# Interface mutations in a minibinder designed against HPr

The target is the phosphocarrier protein HPr from Alphaproteobacteria.

Target sequence: MIVTRNVLITNRRGLHARASAKFVTLATQQPLTVQVAKGGSTVTGTSIMGLMMLGAAKGDTITISAQGDGAAAVVDAMCELVEGKFGED

Starting minibinder sequence: NQIDEFFLNTLLFITKTLDEGLLTRKKLKKVVRRDVRKFAKKLRRQGASKEVMKKLKIAAAAFMDEIDHP

Modelled complex:
Amino acid sequence: MIVTRNVLITNRRGLHARASAKFVTLATQQPLTVQVAKGGSTVTGTSIMGLMMLGAAKGDTITISAQGDGAAAVVDAMCELVEGKFGED
Amino acid sequence: NQIDEFFLNTLLFITKTLDEGLLTRKKLKKVVRRDVRKFAKKLRRQGASKEVMKKLKIAAAAFMDEIDHP
Repeated sequence: MIVTRNVLITNRRGLHARASAKFVTLATQQPLTVQVAKGGSTVTGTSIMGLMMLGAAKGDTITISAQGDGAAAVVDAMCELVEGKFGED
Repeated sequence: NQIDEFFLNTLLFITKTLDEGLLTRKKLKKVVRRDVRKFAKKLRRQGASKEVMKKLKIAAAAFMDEIDHP
């Protein structure tokens, strides 16, 4: 089962280096592989270089997905981090 | 891969150091530049391509930006 959710980037600096590091840290703790997409590009949520290259800024929407048992909980956790502005601002 | 791992670990170090006030920004930049230089030397000994070295240069710029704009 694939779970996919769109989430708006609302923190001032967007998916900059430290926000990306927090995202990767949480994604690494998940029992399923996290995928992140923006525009036509998809990267694994455990690649900090990949996340930075997406260029997600404040006001951009990213798509977070996971596949397998517990995918909803995984996607929810990742979206909560983004919606919480990575603990910034 | 080695660059992703170095990038992540260095950013976590920067974040902790700034949050806890363990070093001045000037001293932190000095430590990070030293670490980048050491890692660059390691990559060159391994025969790293110019594409790999470009990625390190991007990472180094991101480190300095994060220290300057916490």

All structures and effects on binding described here are computed estimates, and none has been tested by experiment.

(1) The first variant carries D4S, in helix 1 of the binder. In the starting design, D4 hydrogen bonds to target S47 and the backbone of M49, and rests against I48. The variant ranks far lower, so the starting design remains the current lead. The model cannot place the variant on HPr with confidence. Serine is shorter than aspartate and uncharged, and probably cannot reproduce its hydrogen bonds.

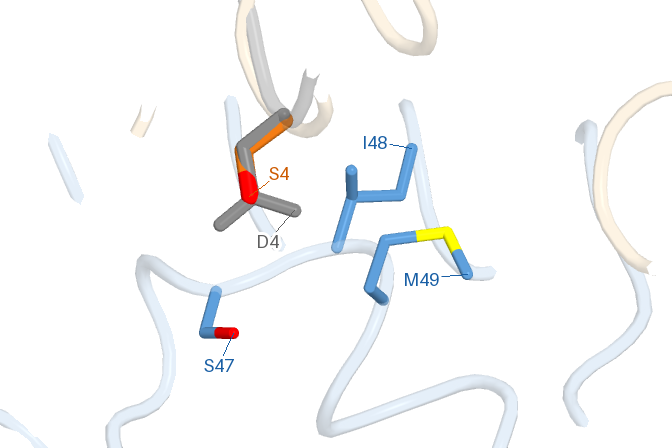
D4S beside target S47, I48 and M49, with the old side chain in gray, the new one in orange and the target residues in blue. In every panel, a dashed line is a polar contact in that particular model; a bond that most other predictions lack is treated as absent in the text.

(2) D4M replaces the same aspartate, the partner of target S47, I48 and M49, with a flexible nonpolar residue. The result is a predicted loss, and D4 stays. Again no reliable binding arrangement emerges. Methionine could in principle lie against the nonpolar I48 and M49, but that seems a poor exchange for the hydrogen bonds of a carboxylate.

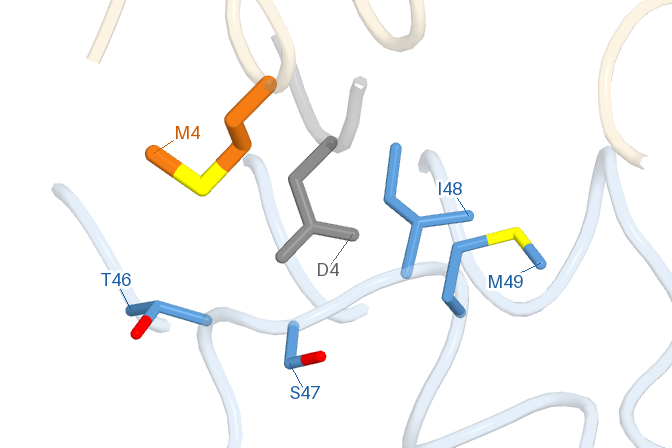
D4M with target residues T46 to M49.

(3) E66G removes a side chain from binder helix 3. E66 forms salt bridges with target R13 and R18, hydrogen bonds to H16, and both touches A17 and R18 and bonds to their backbone. By the model, this variant is less likely to bind, and it is set aside. Its position on the target is uncertain. Glycine gives up all side-chain contact and tends to destabilize helices, and either effect could contribute.

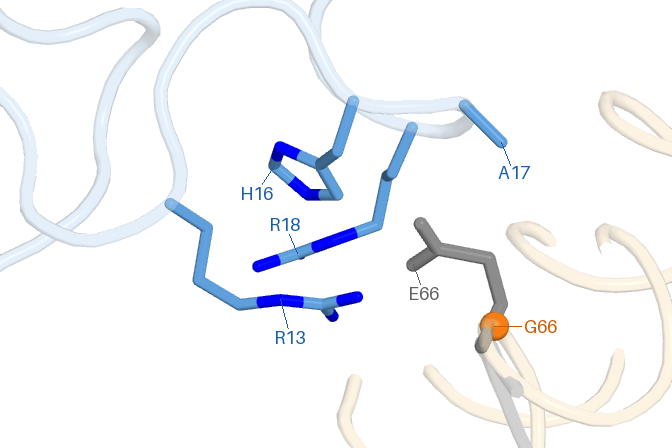
E66G with target R13, H16, A17 and R18.

(4) K55E reverses the charge of a helix 3 residue that lies against target M49. The ranking is essentially unchanged, and the current lead keeps K55. E55 still touches M49, while binder F7 gains contact with target A17 and binder L8 loses target V24. The M49 contact probably depends on the aliphatic stem that lysine and glutamate share, leaving the terminal charge unimportant.

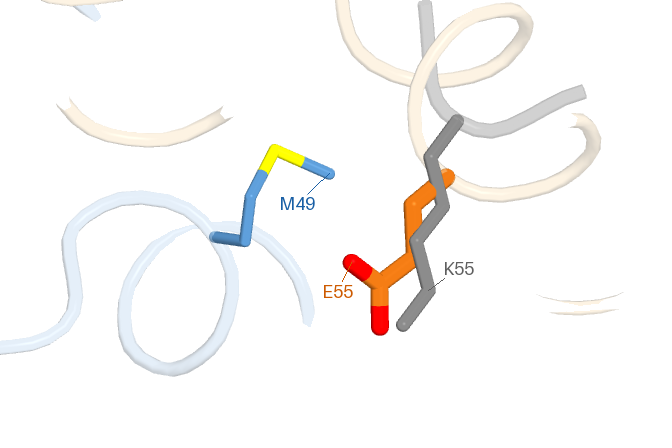
K55E next to target M49.

(5) E66H puts histidine in place of the glutamate that engages target R13, H16, A17 and R18. The variant ranks about level with the current lead and is not adopted. H66 retains only packing against R18. Binder L8, L11 and T15 also lose touch with target V24, A21 and R18, respectively. The contacts do not explain why so much can be lost without cost, but the comparison with glycine suggests that having a side chain here matters more than its charge.

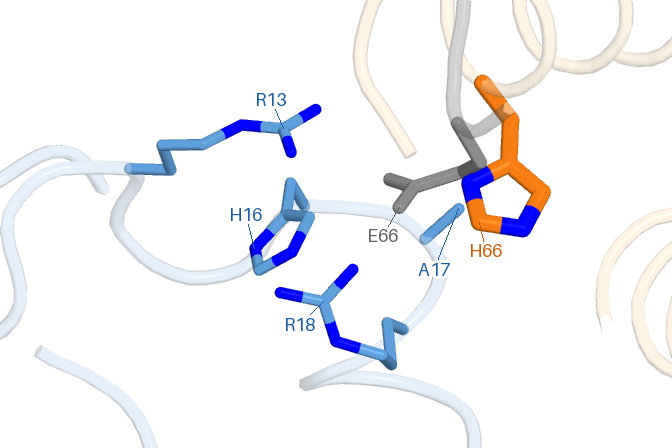
E66H among target R13, H16, A17 and R18.

(6) L8Y changes a helix 1 leucine that sits on target A21, V24 and I48. This is a predicted gain, and the variant becomes the current lead. Y8 preserves those contacts and adds a hydrogen bond to target T25. Tyrosine appears to suit a nonpolar patch with a polar edge, since its ring can cover the patch while its hydroxyl reaches the threonine.

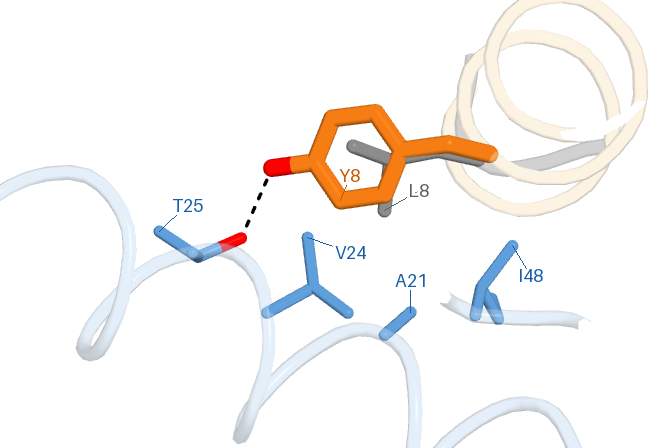
L8Y with target A21, V24, T25 and I48.

(7) A59K introduces a long, charged side chain in helix 3, where alanine only grazes target M49. The mutation is expected to hurt badly, and A59 is retained. The model finds no dependable pose for the complex. Lysine may be too large for the space, or may bring charge into nonpolar surroundings. A residue that makes little contact is therefore not necessarily free to change.

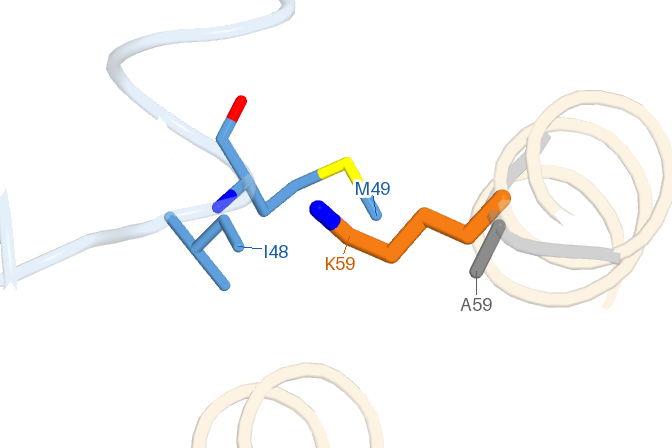
A59K laid onto the pose of the earlier design, near target I48 and M49.

(8) L11T places a smaller, partly polar residue in helix 1, where leucine contacts target A17, A21 and I48. The variant ranks far higher and takes over as the current lead, carrying both L8Y and L11T. T11 keeps the leucine's partners and also touches target R18. Binder D4 gains a hydrogen bond to the backbone of target I48, while binder E66 loses its bond to the backbone of R18. The smaller side chain may let helix 1 settle more snugly against HPr.

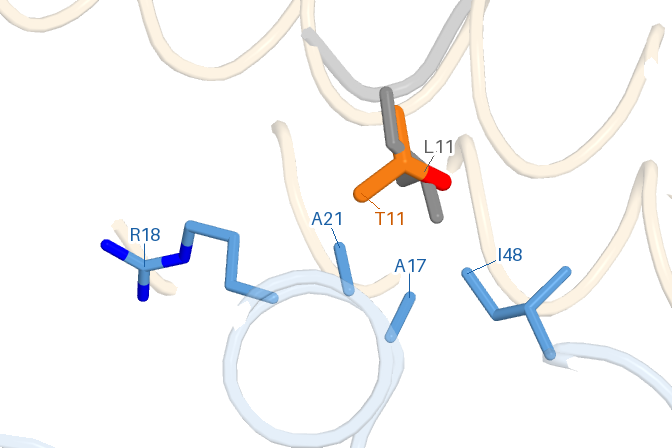
L11T with target A17, R18, A21 and I48.

(9) D4Y substitutes an aromatic residue for the aspartate, which now touches target S47 and hydrogen bonds to it and to the backbone of I48 and M49. A large predicted loss follows, leaving the current lead in place. No trustworthy pose is obtained. Backbone NH groups at the start of a helix, where I48 and M49 lie, generally favor a compact, negatively charged acceptor, a role that tyrosine is unlikely to fill.

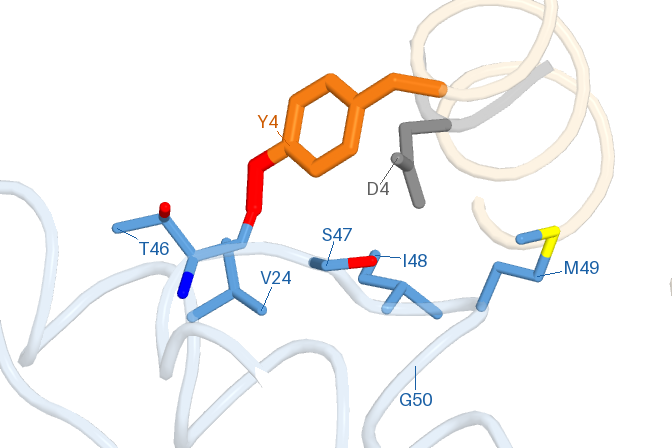
D4Y with target V24 and residues T46 to G50.

(10) Y8W enlarges the ring that, in the current lead, lies on target A21 and V24 and hydrogen bonds to T25. The model sees little difference, so Y8 stays. W8 touches A21, V24 and I48 but lacks the bond to T25. Elsewhere, binder I3 meets target M49, binder F63 meets M52, and binder D19 forms a salt bridge with R18. Binder F7 loses target A17 and I48, and binder T11 loses R18. These shifts may offset one another, and the T25 bond appears dispensable when a larger ring is present.

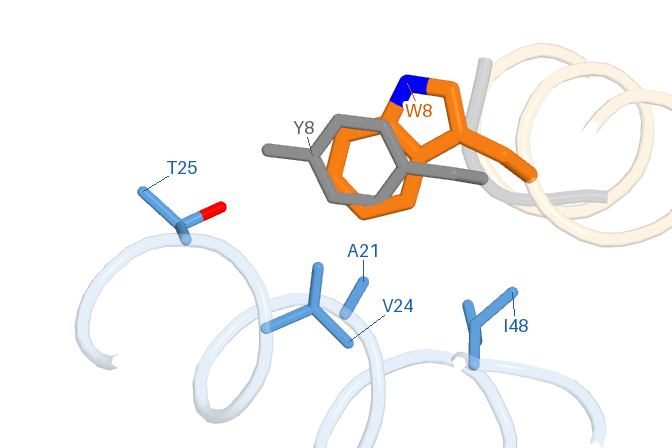
Y8W beside target A21, V24, T25 and I48.

(11) Y8N exchanges the same tyrosine, in contact with target A21, V24 and T25, for a short amide. The variant ranks far worse and is dropped. Its placement on HPr is unresolved. Asparagine can form hydrogen bonds, but it probably lacks the reach and nonpolar surface with which leucine, tyrosine and tryptophan cover this patch.

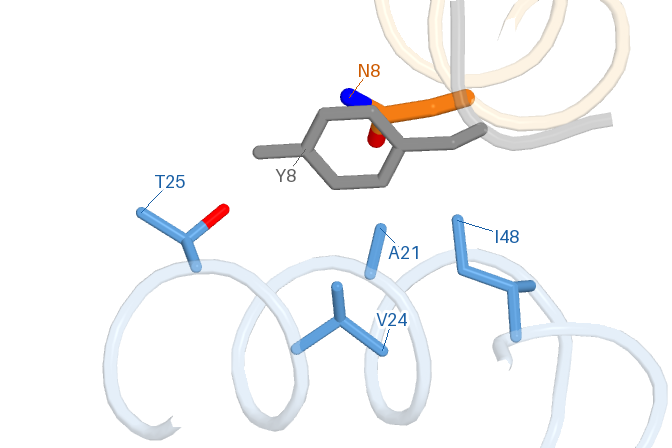
Y8N with target A21, V24, T25 and I48.

(12) D4K reverses the charge of the residue bonded to target S47 and the backbone of I48 and M49. By the model, binding becomes much less likely, and the aspartate is kept. The variant has no well-defined pose. The ammonium group of lysine cannot accept hydrogen bonds, and together with serine, methionine and tyrosine, this result points to a specific need for the carboxylate.

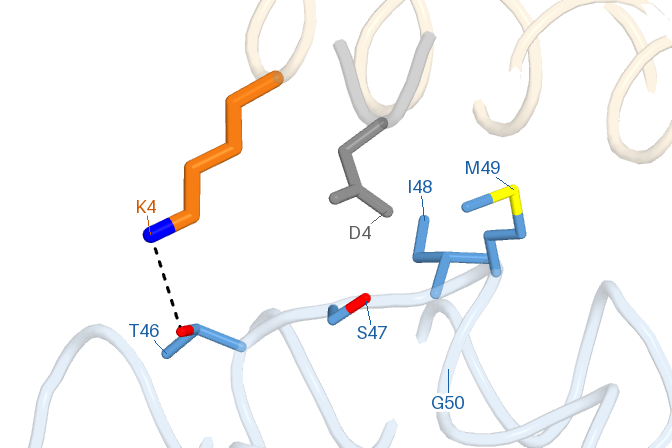
D4K near target residues T46 to G50.

(13) F7Y adds a hydroxyl to a helix 1 phenylalanine that contacts target A17, I48, M49 and M52. This variant ranks lower and is not carried forward. Y7 still meets I48, M49 and M52 but no longer reaches A17. The hydroxyl may add unwelcome bulk or polarity at a nonpolar site, although the contacts alone do not establish the cause.

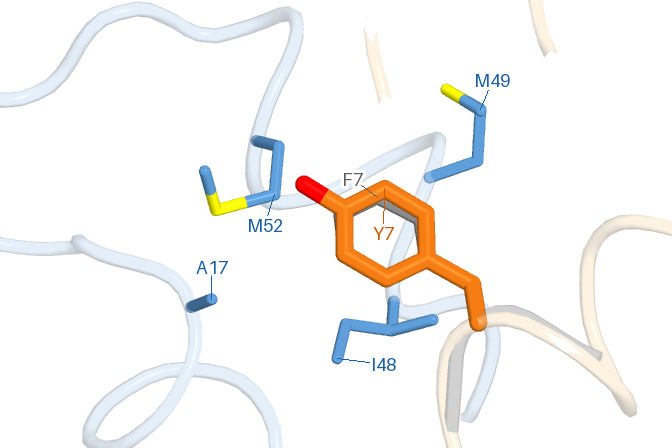
F7Y with target A17, I48, M49 and M52.

(14) E66I puts a branched nonpolar residue where glutamate pairs with target R13 and R18 and hydrogen bonds to H16 and the backbone of A17. The predicted effect is roughly neutral, and E66 remains. I66 touches only A17. Binder T11 loses contact with target A17 and R18, and the backbone of binder H69 loses a hydrogen bond to R18. As with histidine, the glutamate's polar network seems replaceable, provided that a substantial side chain occupies the position.

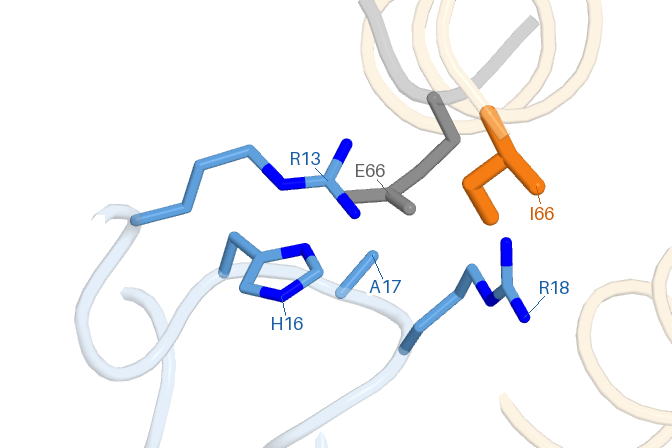
E66I beside target R13, H16, A17 and R18.

(15) F7V trades the ring that touches target A17, I48, M49 and M52 for a small aliphatic side chain. The mutation is expected to help, and it joins L8Y and L11T in the current lead. V7 contacts only I48 and M49. Binder Y8 regains target I48, binder D19 forms a salt bridge with R18, and binder K55 reaches M53. Meanwhile, binder T11 and E66 stop packing against target R18 and H16, respectively, and binder H69 loses its backbone bond to R18. Valine and tyrosine both give up A17, so that contact cannot explain their opposite outcomes. More plausibly, a compact nonpolar residue lets its neighbors fit better.

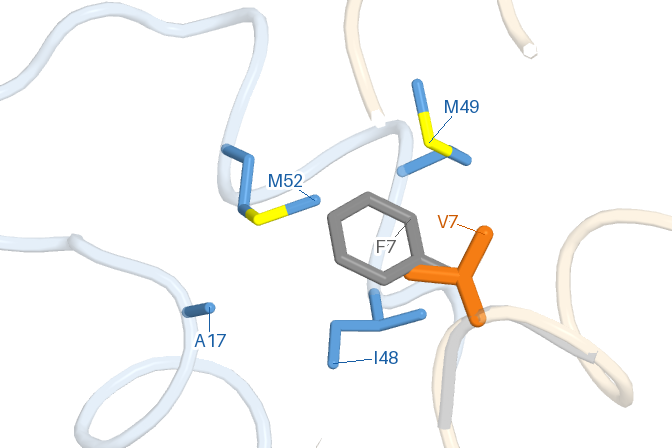
F7V among target A17, I48, M49 and M52.

(16) Y8N is now made alongside V7, where the tyrosine covers target A21, V24 and I48 and hydrogen bonds to T25. The predicted loss is again large, and Y8 is retained. N8 touches I48 and hydrogen bonds to the backbone of target T46 and I48, but has no contact with A21, V24 or T25. The new hydrogen bonds apparently cannot compensate for leaving that surface.

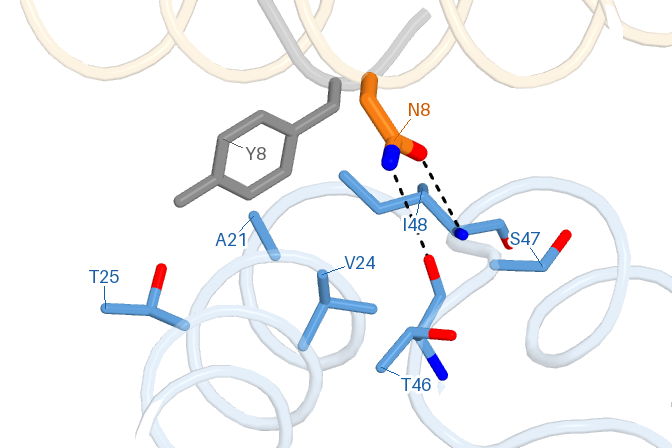
Y8N with target A21, V24, T25 and residues T46 to I48.

(17) H69E alters a loop residue near the binder's C terminus, whose backbone hydrogen bonds to target R13. The variant ranks about the same, and the current lead is unchanged. E69 forms a salt bridge with target R12 and lies against R13, while binder D65 loses its salt bridge to R13. The mutation seems to exchange one ion pair for another with no net benefit.

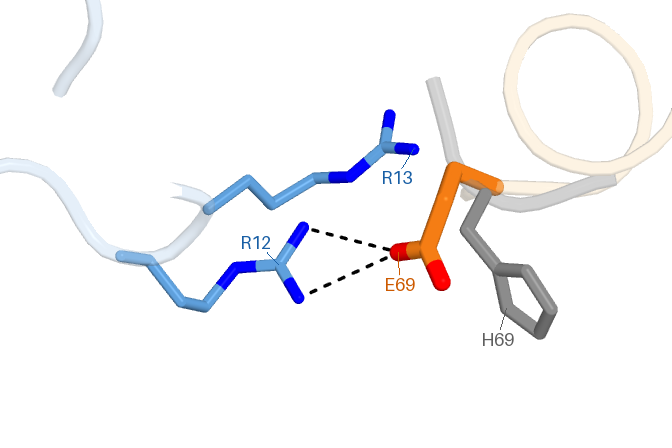
H69E next to target R12 and R13.

The best design overall combines F7V, L8Y and L11T, all in helix 1. It ranks far higher than the starting design, and its interface is predicted with confidence.

Final sequence: NQIDEFVYNTTLFITKTLDEGLLTRKKLKKVVRRDVRKFAKKLRRQGASKEVMKKLKIAAAAFMDEIDHP

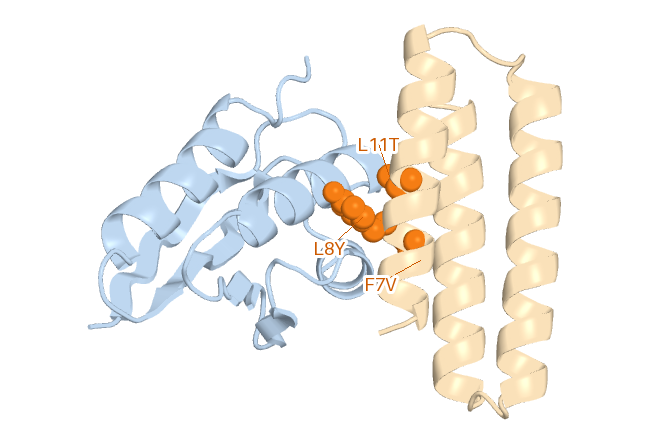
The whole final complex, with HPr in pale blue, the binder in pale orange and the side chains changed by F7V, L8Y and L11T as orange spheres.

Against this target, the predictions favor an interface carried mainly by binder positions 4, 7, 8 and 11. Position 4 calls for aspartate, which hydrogen bonds to target S47 and the adjoining backbone and outranks every replacement tried. At position 7, the small nonpolar valine is preferred to an aromatic ring against target I48 and M49. Position 8 does best with a large aromatic residue, tyrosine or tryptophan, over target A21, V24 and I48. At position 11, the compact threonine is strongly preferred to leucine beside target A17 and A21.

Binder D19, D65 and E66 complement target R13 and R18 in the final model, but the charge at position 66 appears optional, and introducing glutamate at 55 or 69 brings no predicted gain. The changes to avoid, by the model, are loss of the aspartate at binder position 4, tyrosine at 7, a short polar residue such as asparagine at 8, lysine in place of the small alanine at 59, and glycine at 66.